Nanobody mutations against a ribbon-helix-helix protein

The target is a ribbon-helix-helix domain-containing protein from Candidatus Paracaedibacteraceae, and the binder is a nanobody. All structures and binding effects here come from computation, not experiment.

Target sequence: MSGIVKKSVDLFGHQTSVSMEKEFWAALDIIAKKDKKSIRQIILDVDTKRLQEGSVYNLSGSLRVHILEYILSECGPDEKNWNSFEKKYDTIF

Starting nanobody: QVQLQESGGGLVQTGGSLRLSCKASGRTISSFNLAWSRQAPGKQREFVASIMASDGTTYYSGSVKGRFTVSRDNAKETVYLQMNDLKPEDSAVYYCAADEAIDPYDLSGENIYWGRGTQVTVSS

Computed backbone of the complex, before any changes:
Amino acid sequence: MSGIVKKSVDLFGHQTSVSMEKEFWAALDIIAKKDKKSIRQIILDVDTKRLQEGSVYNLSGSLRVHILEYILSECGPDEKNWNSFEKKYDTIF
Amino acid sequence: QVQLQESGGGLVQTGGSLRLSCKASGRTISSFNLAWSRQAPGKQREFVASIMASDGTTYYSGSVKGRFTVSRDNAKETVYLQMNDLKPEDSAVYYCAADEAIDPYDLSGENIYWGRGTQVTVSS
């Protein structure tokens, strides 16, 4: 029925939860294996950065953006970030 | 299994410094992501700082960044927390934590190893 998966996450004493579509959980697992990191480590990195930068996204949203940016970086050097992606799509759309 | 024992806590005045140590036994700390957390009375335990096994990357909560430094000495099986410019709000029991560096199956925290804690009290 639902493709949304909620998991409880302990960030070394800070209990939180992450709700993402099953495809994003699968992507996160692949990223973790490719980068030789634990999923907890990746979540901690994203959570730390979002709080440091004052992001308007919650943790789940920040993780989805992280995963998207990771996938874009695999497309080539000129597509590593949103600015590069926007330039590419301006020529297509 | 890994056993963790914190030391170095105590009473210190505002603006002072303390260095916490966490000694590990049973397994080498080189295989763990290591962290410090703290809990003040009536509050949730909160993340303070961590150091990753894979590349030594450190993370700090916003409340301690710039004042605290986490480090590790694998030869001594010890992780440290240098706490500078201490404030009354830093008063808490400080806990050492260890998490498998390889992706653990369970994210809920059941597989995190914890020490018994050491009290830090910062007086005005």

Residues are numbered sequentially along each chain, not by an antibody scheme. They belong to the nanobody unless identified as the target's.

The starting design surrounds the target's loop residue Phe12 with Ala35 of CDR1, Asp99 and Ile112 of CDR3, and framework residues Phe47 and Trp114. Asp99 also forms a salt bridge with target Arg40, while Leu107 lies against target Val9, Trp25, Ile39 and Arg40. In CDR2, Met52, Ser54 and Tyr59 meet the target helix around Gln41, Leu44 and Asp45.

1. Problem: What is the expected effect on binding of Tyr59 to Phe in CDR2, with Asp99 to Glu and Ala101 to Leu in CDR3? Solution: They are expected to enhance it. Phe59 leaves target Leu44 and Thr48 for Lys37 and Gln41, keeping Asp45. The longer Glu99 retains the salt bridge to target Arg40 and adds a hydrogen bond to target Ser38, against which Leu101 now rests. Ser50 also gains a hydrogen bond to target Gln41. No mutation can be credited alone, and all three carry forward in the best design so far.

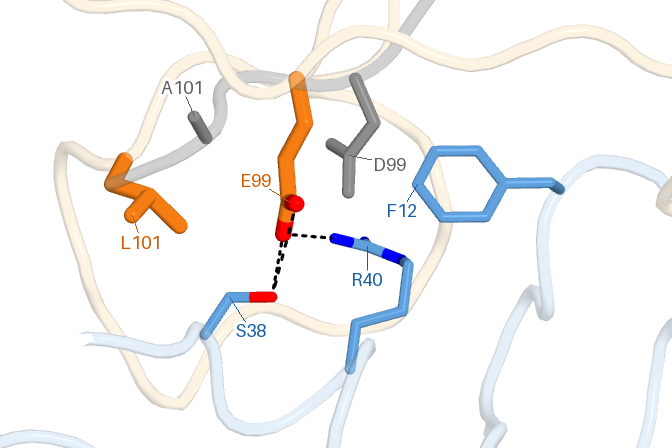
Asp99 to Glu and Ala101 to Leu, with old side chains gray, new ones orange, and target Phe12, Ser38 and Arg40 blue. Each close-up shows one of several predicted models, with close polar atoms joined by dashes; the text goes by what most predictions agree on, which may be fewer bonds.

2. Problem: Does Ser108 to Leu in CDR3 improve or worsen predicted binding? Solution: It worsens it greatly. Serine only grazes target Ser8, Asp10, Gln15 and Arg40. Leucine settles against target Ser8, but Tyr105 loses its packing on target Lys7 and Trp25. A bulky hydrophobic group probably fits this polar patch poorly, and the mutant is dropped.

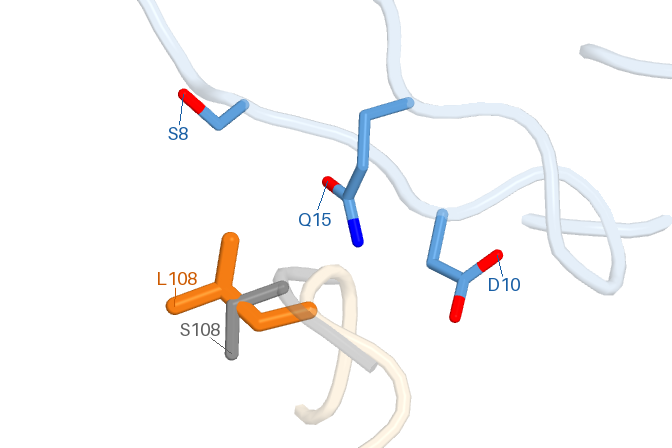
Ser108 to Leu, with target Ser8, Asp10 and Gln15.

3. Problem: Is Gly109 to Lys in CDR3 a help, a hindrance or neither? Solution: A large hindrance, by prediction. Glycine skims target Asp10 and Arg40, whereas lysine finds no lasting partner. Pro104 gains a backbone hydrogen bond with target Ile39, but Glu99 loses its bond to target Ser38. The loop may need glycine's small size or flexibility, so Gly109 stays.

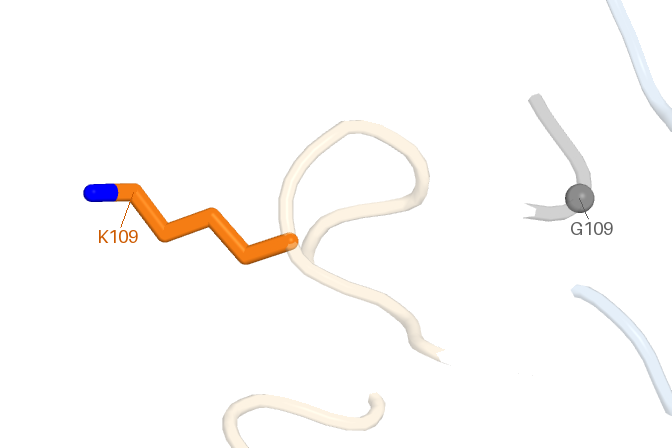
Gly109 to Lys, with the old binder overlaid on the new pose and no target residue near enough to draw.

4. Problem: Do Glu99 to Arg, Leu101 to Asn and Leu107 to Ser, all in CDR3, make the nanobody bind better? Solution: No, predicted binding is far worse, with no reliable pose. Arg99 would put a positive charge where glutamate pairs with target Arg40. Asn101 replaces the leucine against target Ser38, and Ser107 would withdraw hydrophobic bulk from target Val9, Trp25 and Ile39. Any could contribute, and none is kept.

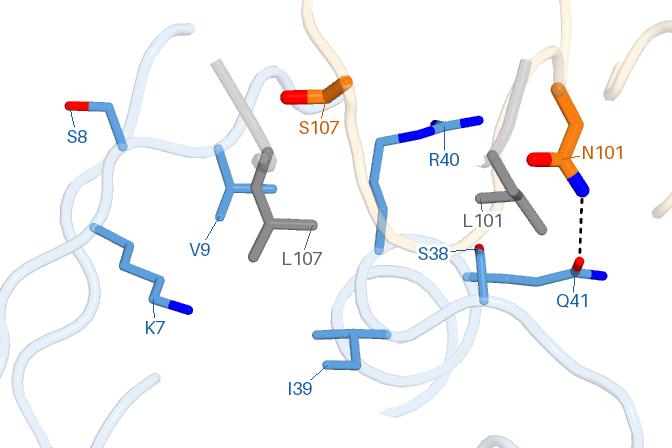
Leu107 to Ser and Leu101 to Asn, with target residues including Val9, Ser38, Ile39 and Arg40.

5. Problem: Should I expect Ser50 to Arg in CDR2 to boost binding? Solution: No, expect a steep decline. Serine hydrogen-bonds to target Gln41, and with arginine the nanobody cannot be placed with confidence. The long, charged side chain probably lacks room against this helix. Ser50 remains.

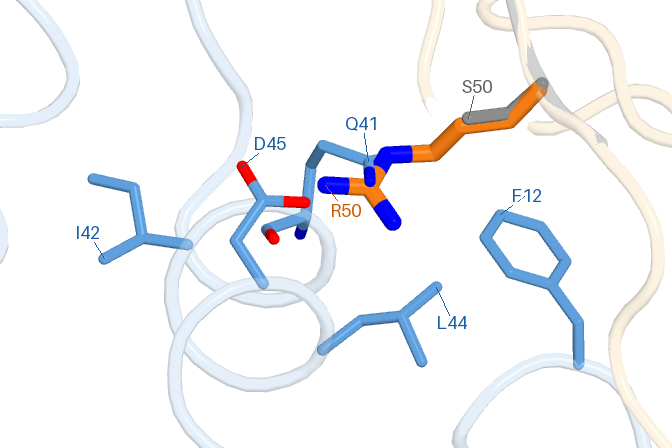
Ser50 to Arg, overlaid on the earlier pose, with target residues including Phe12, Gln41 and Leu44.

6. Problem: How are Asp55 to Tyr in CDR2, with Glu99 to Asn and Pro104 to Arg in CDR3, expected to affect binding? Solution: They are expected to diminish it sharply, leaving the pose uncertain. Asp55 only brushes target Asp35, as Pro104 does target Asp29 and Ile39. Neutral Asn99 cannot form the salt bridge to target Arg40, and removing proline may loosen the loop. These causes cannot be separated, and the mutant is discarded.

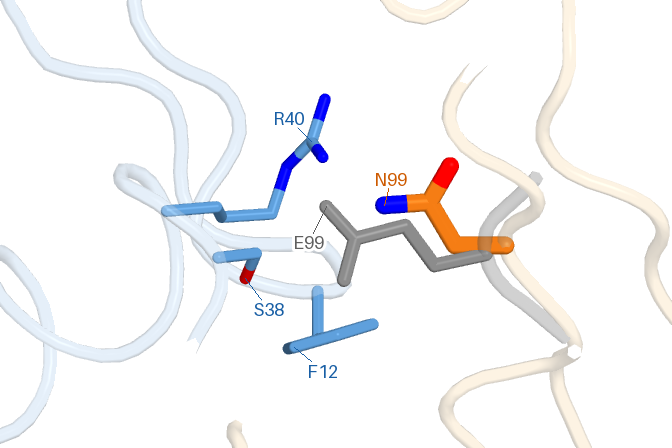
Glu99 to Asn, overlaid on the earlier pose, with target Phe12, Ser38 and Arg40.

7. Problem: Do Asn33 to Ser in CDR1, Phe59 to Leu in CDR2 and Asp106 to Glu in CDR3 improve or worsen binding? Solution: Neither; the prediction looks about neutral. Asn33 grazes target Ser38, while Ser33 hydrogen-bonds to target Gln41. Leu59 exchanges target Lys37 and Gln41 for Leu44 and Thr48, and Glu106 keeps the backbone hydrogen bond to target Arg40. Tyr105 loses its bond to the backbone of target Trp25. Gains and losses may cancel, and the best design so far stands.

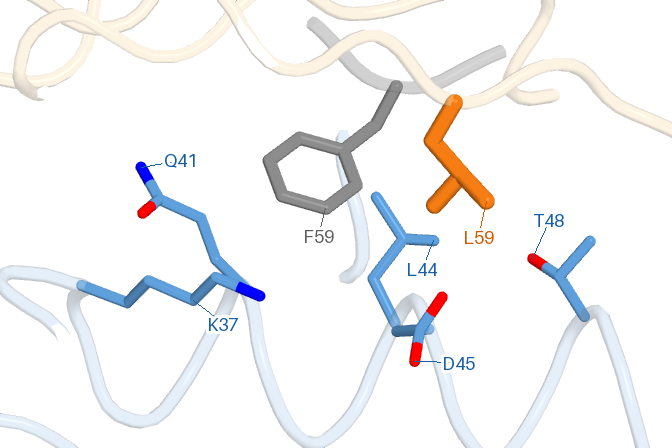
Phe59 to Leu, with target Lys37, Gln41, Leu44, Asp45 and Thr48.

8. Problem: What is the verdict on Ala97 to Pro, Leu101 to Phe and Asn111 to Leu, all in CDR3? Solution: A major predicted hindrance. Pro97 sits more closely on target Phe12, and Phe101 moves from target Ser38 to Lys36 and Lys37. However, Leu111 lacks the amide with which asparagine can bond to target Arg40, and that link disappears, as does Tyr105's bond to target Trp25. The new packing apparently cannot compensate, so none carries forward.

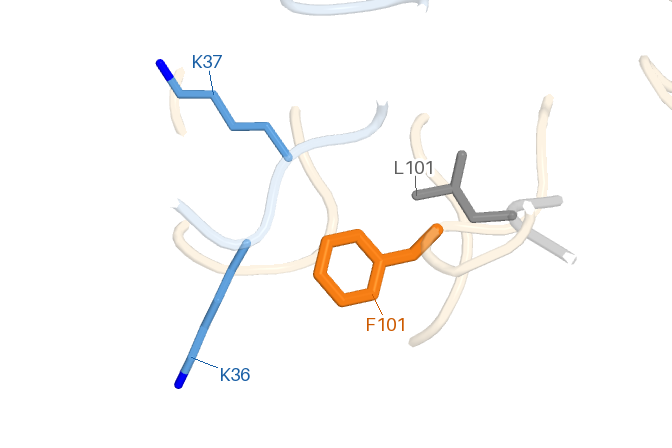
Leu101 to Phe, with the old binder overlaid on the new pose, beside target Lys36 and Lys37.

9. Problem: Do Asn33 to Arg in CDR1, with Ser50 to Lys and Ser54 to Val in CDR2, make binding stronger? Solution: No, it is predicted to be much weaker, and no dependable pose emerges. The serines hydrogen-bond to target Gln41 and the backbone of target Lys36, and both replacements lack their hydroxyl. Arg33 and Lys50 also bring long, positive side chains toward a target stretch rich in lysine and arginine. Crowding or repulsion is plausible, and the mutant is set aside.

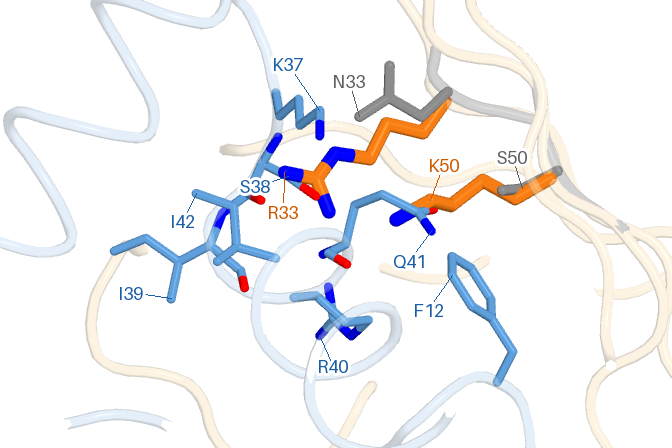
Ser50 to Lys and Asn33 to Arg, overlaid on the earlier pose, with target residues including Lys37, Ser38, Arg40 and Gln41.

10. Problem: Is a boost in binding likely from Gly109 to Arg in CDR3? Solution: No, expect a large decline. Like lysine, arginine makes no stable target contact, although glycine lies near the acidic target Asp10. Tyr105 shifts from target Lys7 toward Ala32 and Lys33, losing its bond to target Trp25. This again suggests that a side chain here reshapes the loop, and glycine is retained.

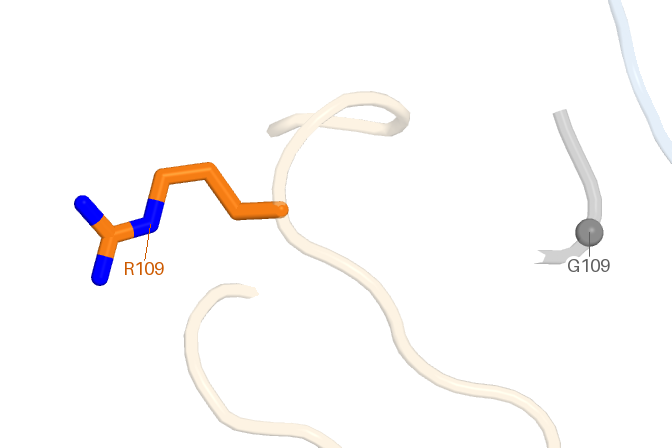
Gly109 to Arg, with the old binder overlaid on the new pose and no target residue within drawing range.

11. Problem: What effect is Leu107 to Trp in CDR3 expected to have on binding? Solution: It is expected to diminish it severely. Tryptophan still meets target Val9 and Ile39 and reaches Lys7, but loses leucine's packing on target Trp25 and Arg40. The backbone hydrogen bonds to target Asp10 and Arg40 also vanish. The large ring probably holds the loop out of its seat, so Leu107 stays.

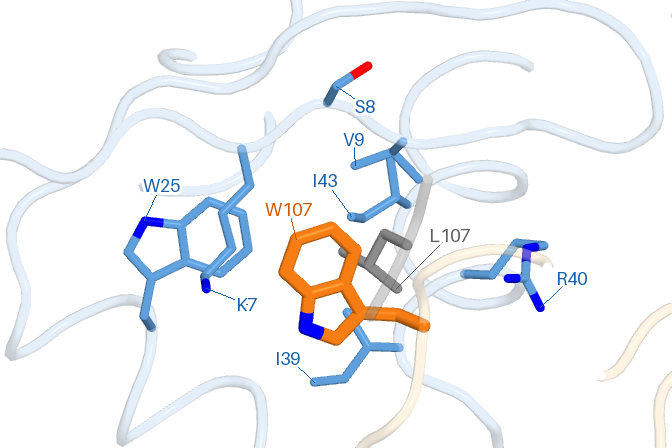
Leu107 to Trp, with target residues including Lys7, Val9, Trp25, Ile39 and Arg40.

12. Problem: Is binding improved or worsened by Met52 to Phe in CDR2, with Glu99 to Asp and Ile112 to Thr in CDR3? Solution: It is greatly worsened in the prediction, and the pose is unresolved. A rigid ring replaces flexible methionine against target Lys37 and Gln41. Thr112 offers less hydrophobic surface where isoleucine covers target Asp10, Phe12 and Arg40. Asp99 pairs with target Arg40 in the starting design, so it seems unlikely to explain this alone. None is adopted.

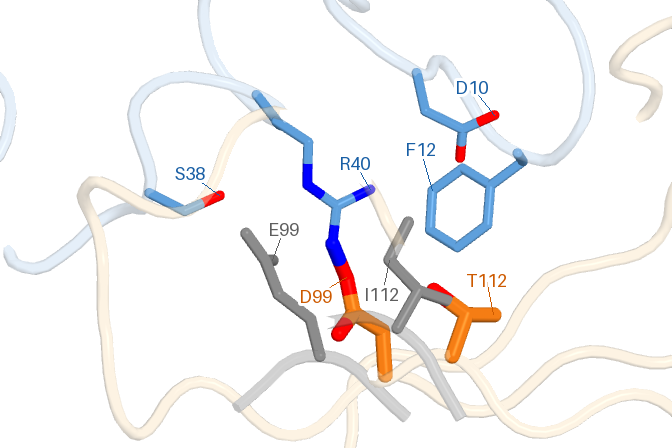
Glu99 to Asp and Ile112 to Thr, with target Asp10, Phe12, Ser38 and Arg40.

13. Problem: Are Asp55 to Asn in CDR2, with Asn111 to Tyr and Ile112 to Val in CDR3, a help or a hindrance? Solution: A large predicted hindrance. Neither Asn55 nor Tyr111 holds a target contact, and Asn111's hydrogen bond to target Arg40 is gone. The shorter Val112 keeps target Phe12 but loses Asp10 and Arg40. A looser hold on that arginine may be responsible, and the mutant is dropped.

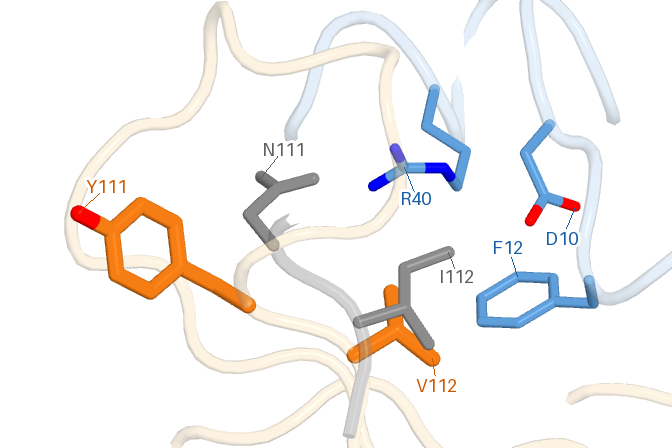
Ile112 to Val and Asn111 to Tyr, with target Asp10, Phe12 and Arg40.

14. Problem: Does Asp106 to Glu in CDR3, on its own, make the nanobody bind better? Solution: Yes, predicted binding goes up. Both acids hydrogen-bond to target Arg40 through their backbone, so this contact does not explain the gain. The accompanying mutations in mutant 7 may have masked it. Glu106 joins the best design so far.

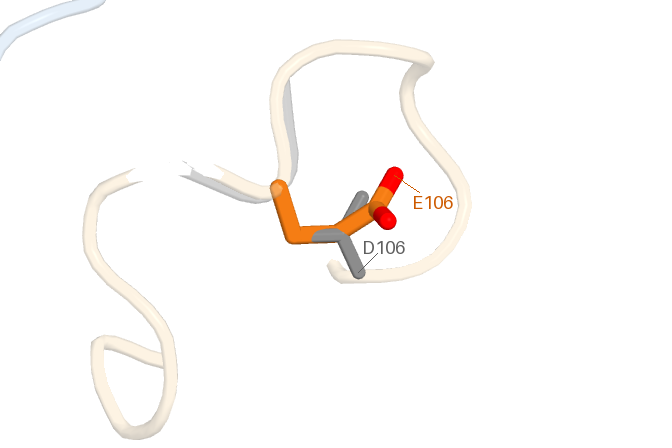
Asp106 to Glu, with no target residue close enough to draw.

15. Problem: Should I expect a boost from Met52 to Tyr in CDR2, with Gly109 to Asn and Ile112 to Lys in CDR3? Solution: No, expect a sharp decline, with no trustworthy pose. Tyr52 puts a ring where methionine meets target Lys37 and Gln41, and Asn109 may restrict the loop. Lys112 would place a positive charge beside target Phe12 and Arg40. No single cause is isolated, and none is kept.

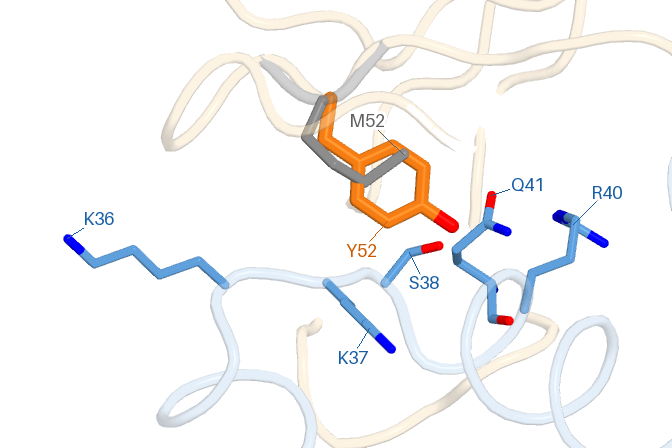
Met52 to Tyr, overlaid on the earlier pose, with target residues including Lys36, Lys37 and Gln41.

16. Problem: With Glu106 present, what is the expected effect of Ser108 to Leu in CDR3? Solution: It is expected to diminish binding. In this background, Ser108 makes a backbone-to-backbone hydrogen bond with target Ser8, which leucine trades for packing. As in mutant 2, the extra bulk seems ill suited to this strand edge. Serine remains.

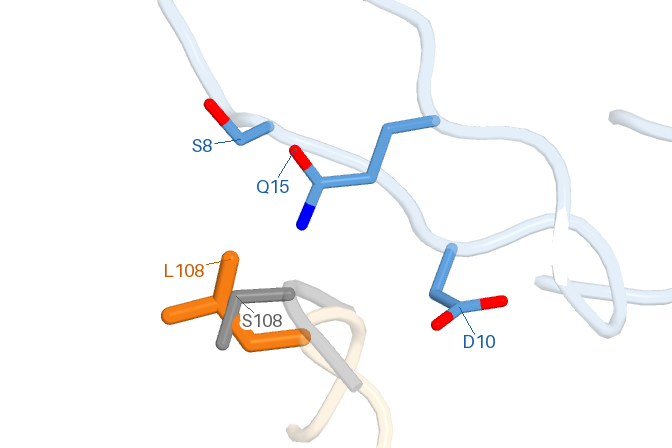
Ser108 to Leu, beside target Ser8, Asp10 and Gln15.

17. Problem: Do Asp55 to Trp in CDR2, with Ser108 to Asn and Gly109 to Tyr in CDR3, improve or worsen binding? Solution: They are predicted to worsen it greatly, and the placement is uncertain. Asp55, now resting against target Lys36, loses a complementary charge. The other mutations enlarge small residues beside target Ser8 and Asp10. Crowding would fit the earlier results at 108 and 109 but is not established, and the mutant is discarded.

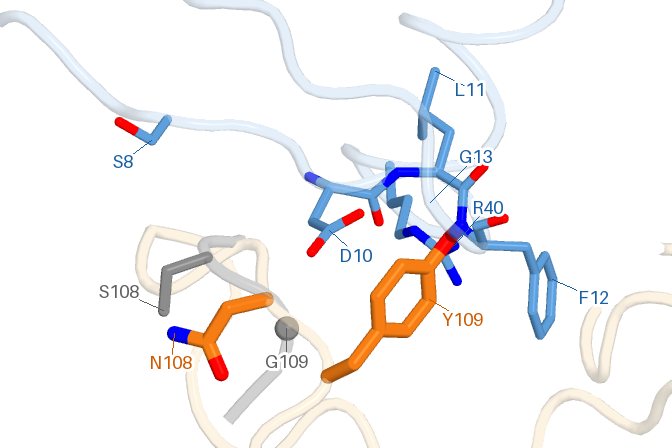
Gly109 to Tyr and Ser108 to Asn, with target residues including Ser8, Asp10 and Arg40.

The best design overall is mutant 14, carrying Tyr59 to Phe, Asp99 to Glu, Ala101 to Leu and Asp106 to Glu. It is predicted to bind far better than the starting design, with a confidently modelled interface.

Final nanobody: QVQLQESGGGLVQTGGSLRLSCKASGRTISSFNLAWSRQAPGKQREFVASIMASDGTTFYSGSVKGRFTVSRDNAKETVYLQMNDLKPEDSAVYYCAAEELIDPYELSGENIYWGRGTQVTVSS

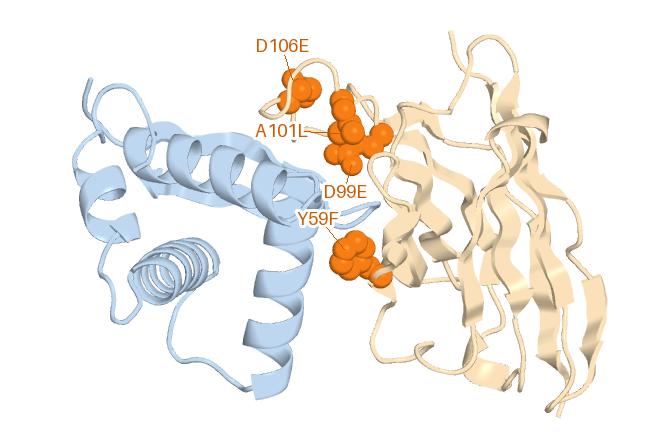
The final complex, with the target pale blue, the nanobody pale orange and side chains that differ from the start as orange spheres.

The predictions favor a binder that holds target Phe12 and Arg40 together. Ala35, Phe47, Ile112 and Trp114 give Phe12 a hydrophobic surround. Arg40 is best served by an acid at 99, the hydrogen bond from Asn111 and backbone bonds from Glu106 and Leu107. Leucine at 107 suits the target's Val9, Trp25 and Ile39 patch, with Tyr105 alongside. Near target Lys36, Lys37 and Gln41, the favored arrangement has small serines at 50 and 54 and packing from Met52 and Phe59.

Single mutations argue against arginine at 50, tryptophan at 107, leucine at 108 and long basic residues in place of Gly109. Less certainly, since they occur only in combinations, the predictions also disfavor removing the charge at 99, putting rings at 52 and replacing Asn111 or Ile112.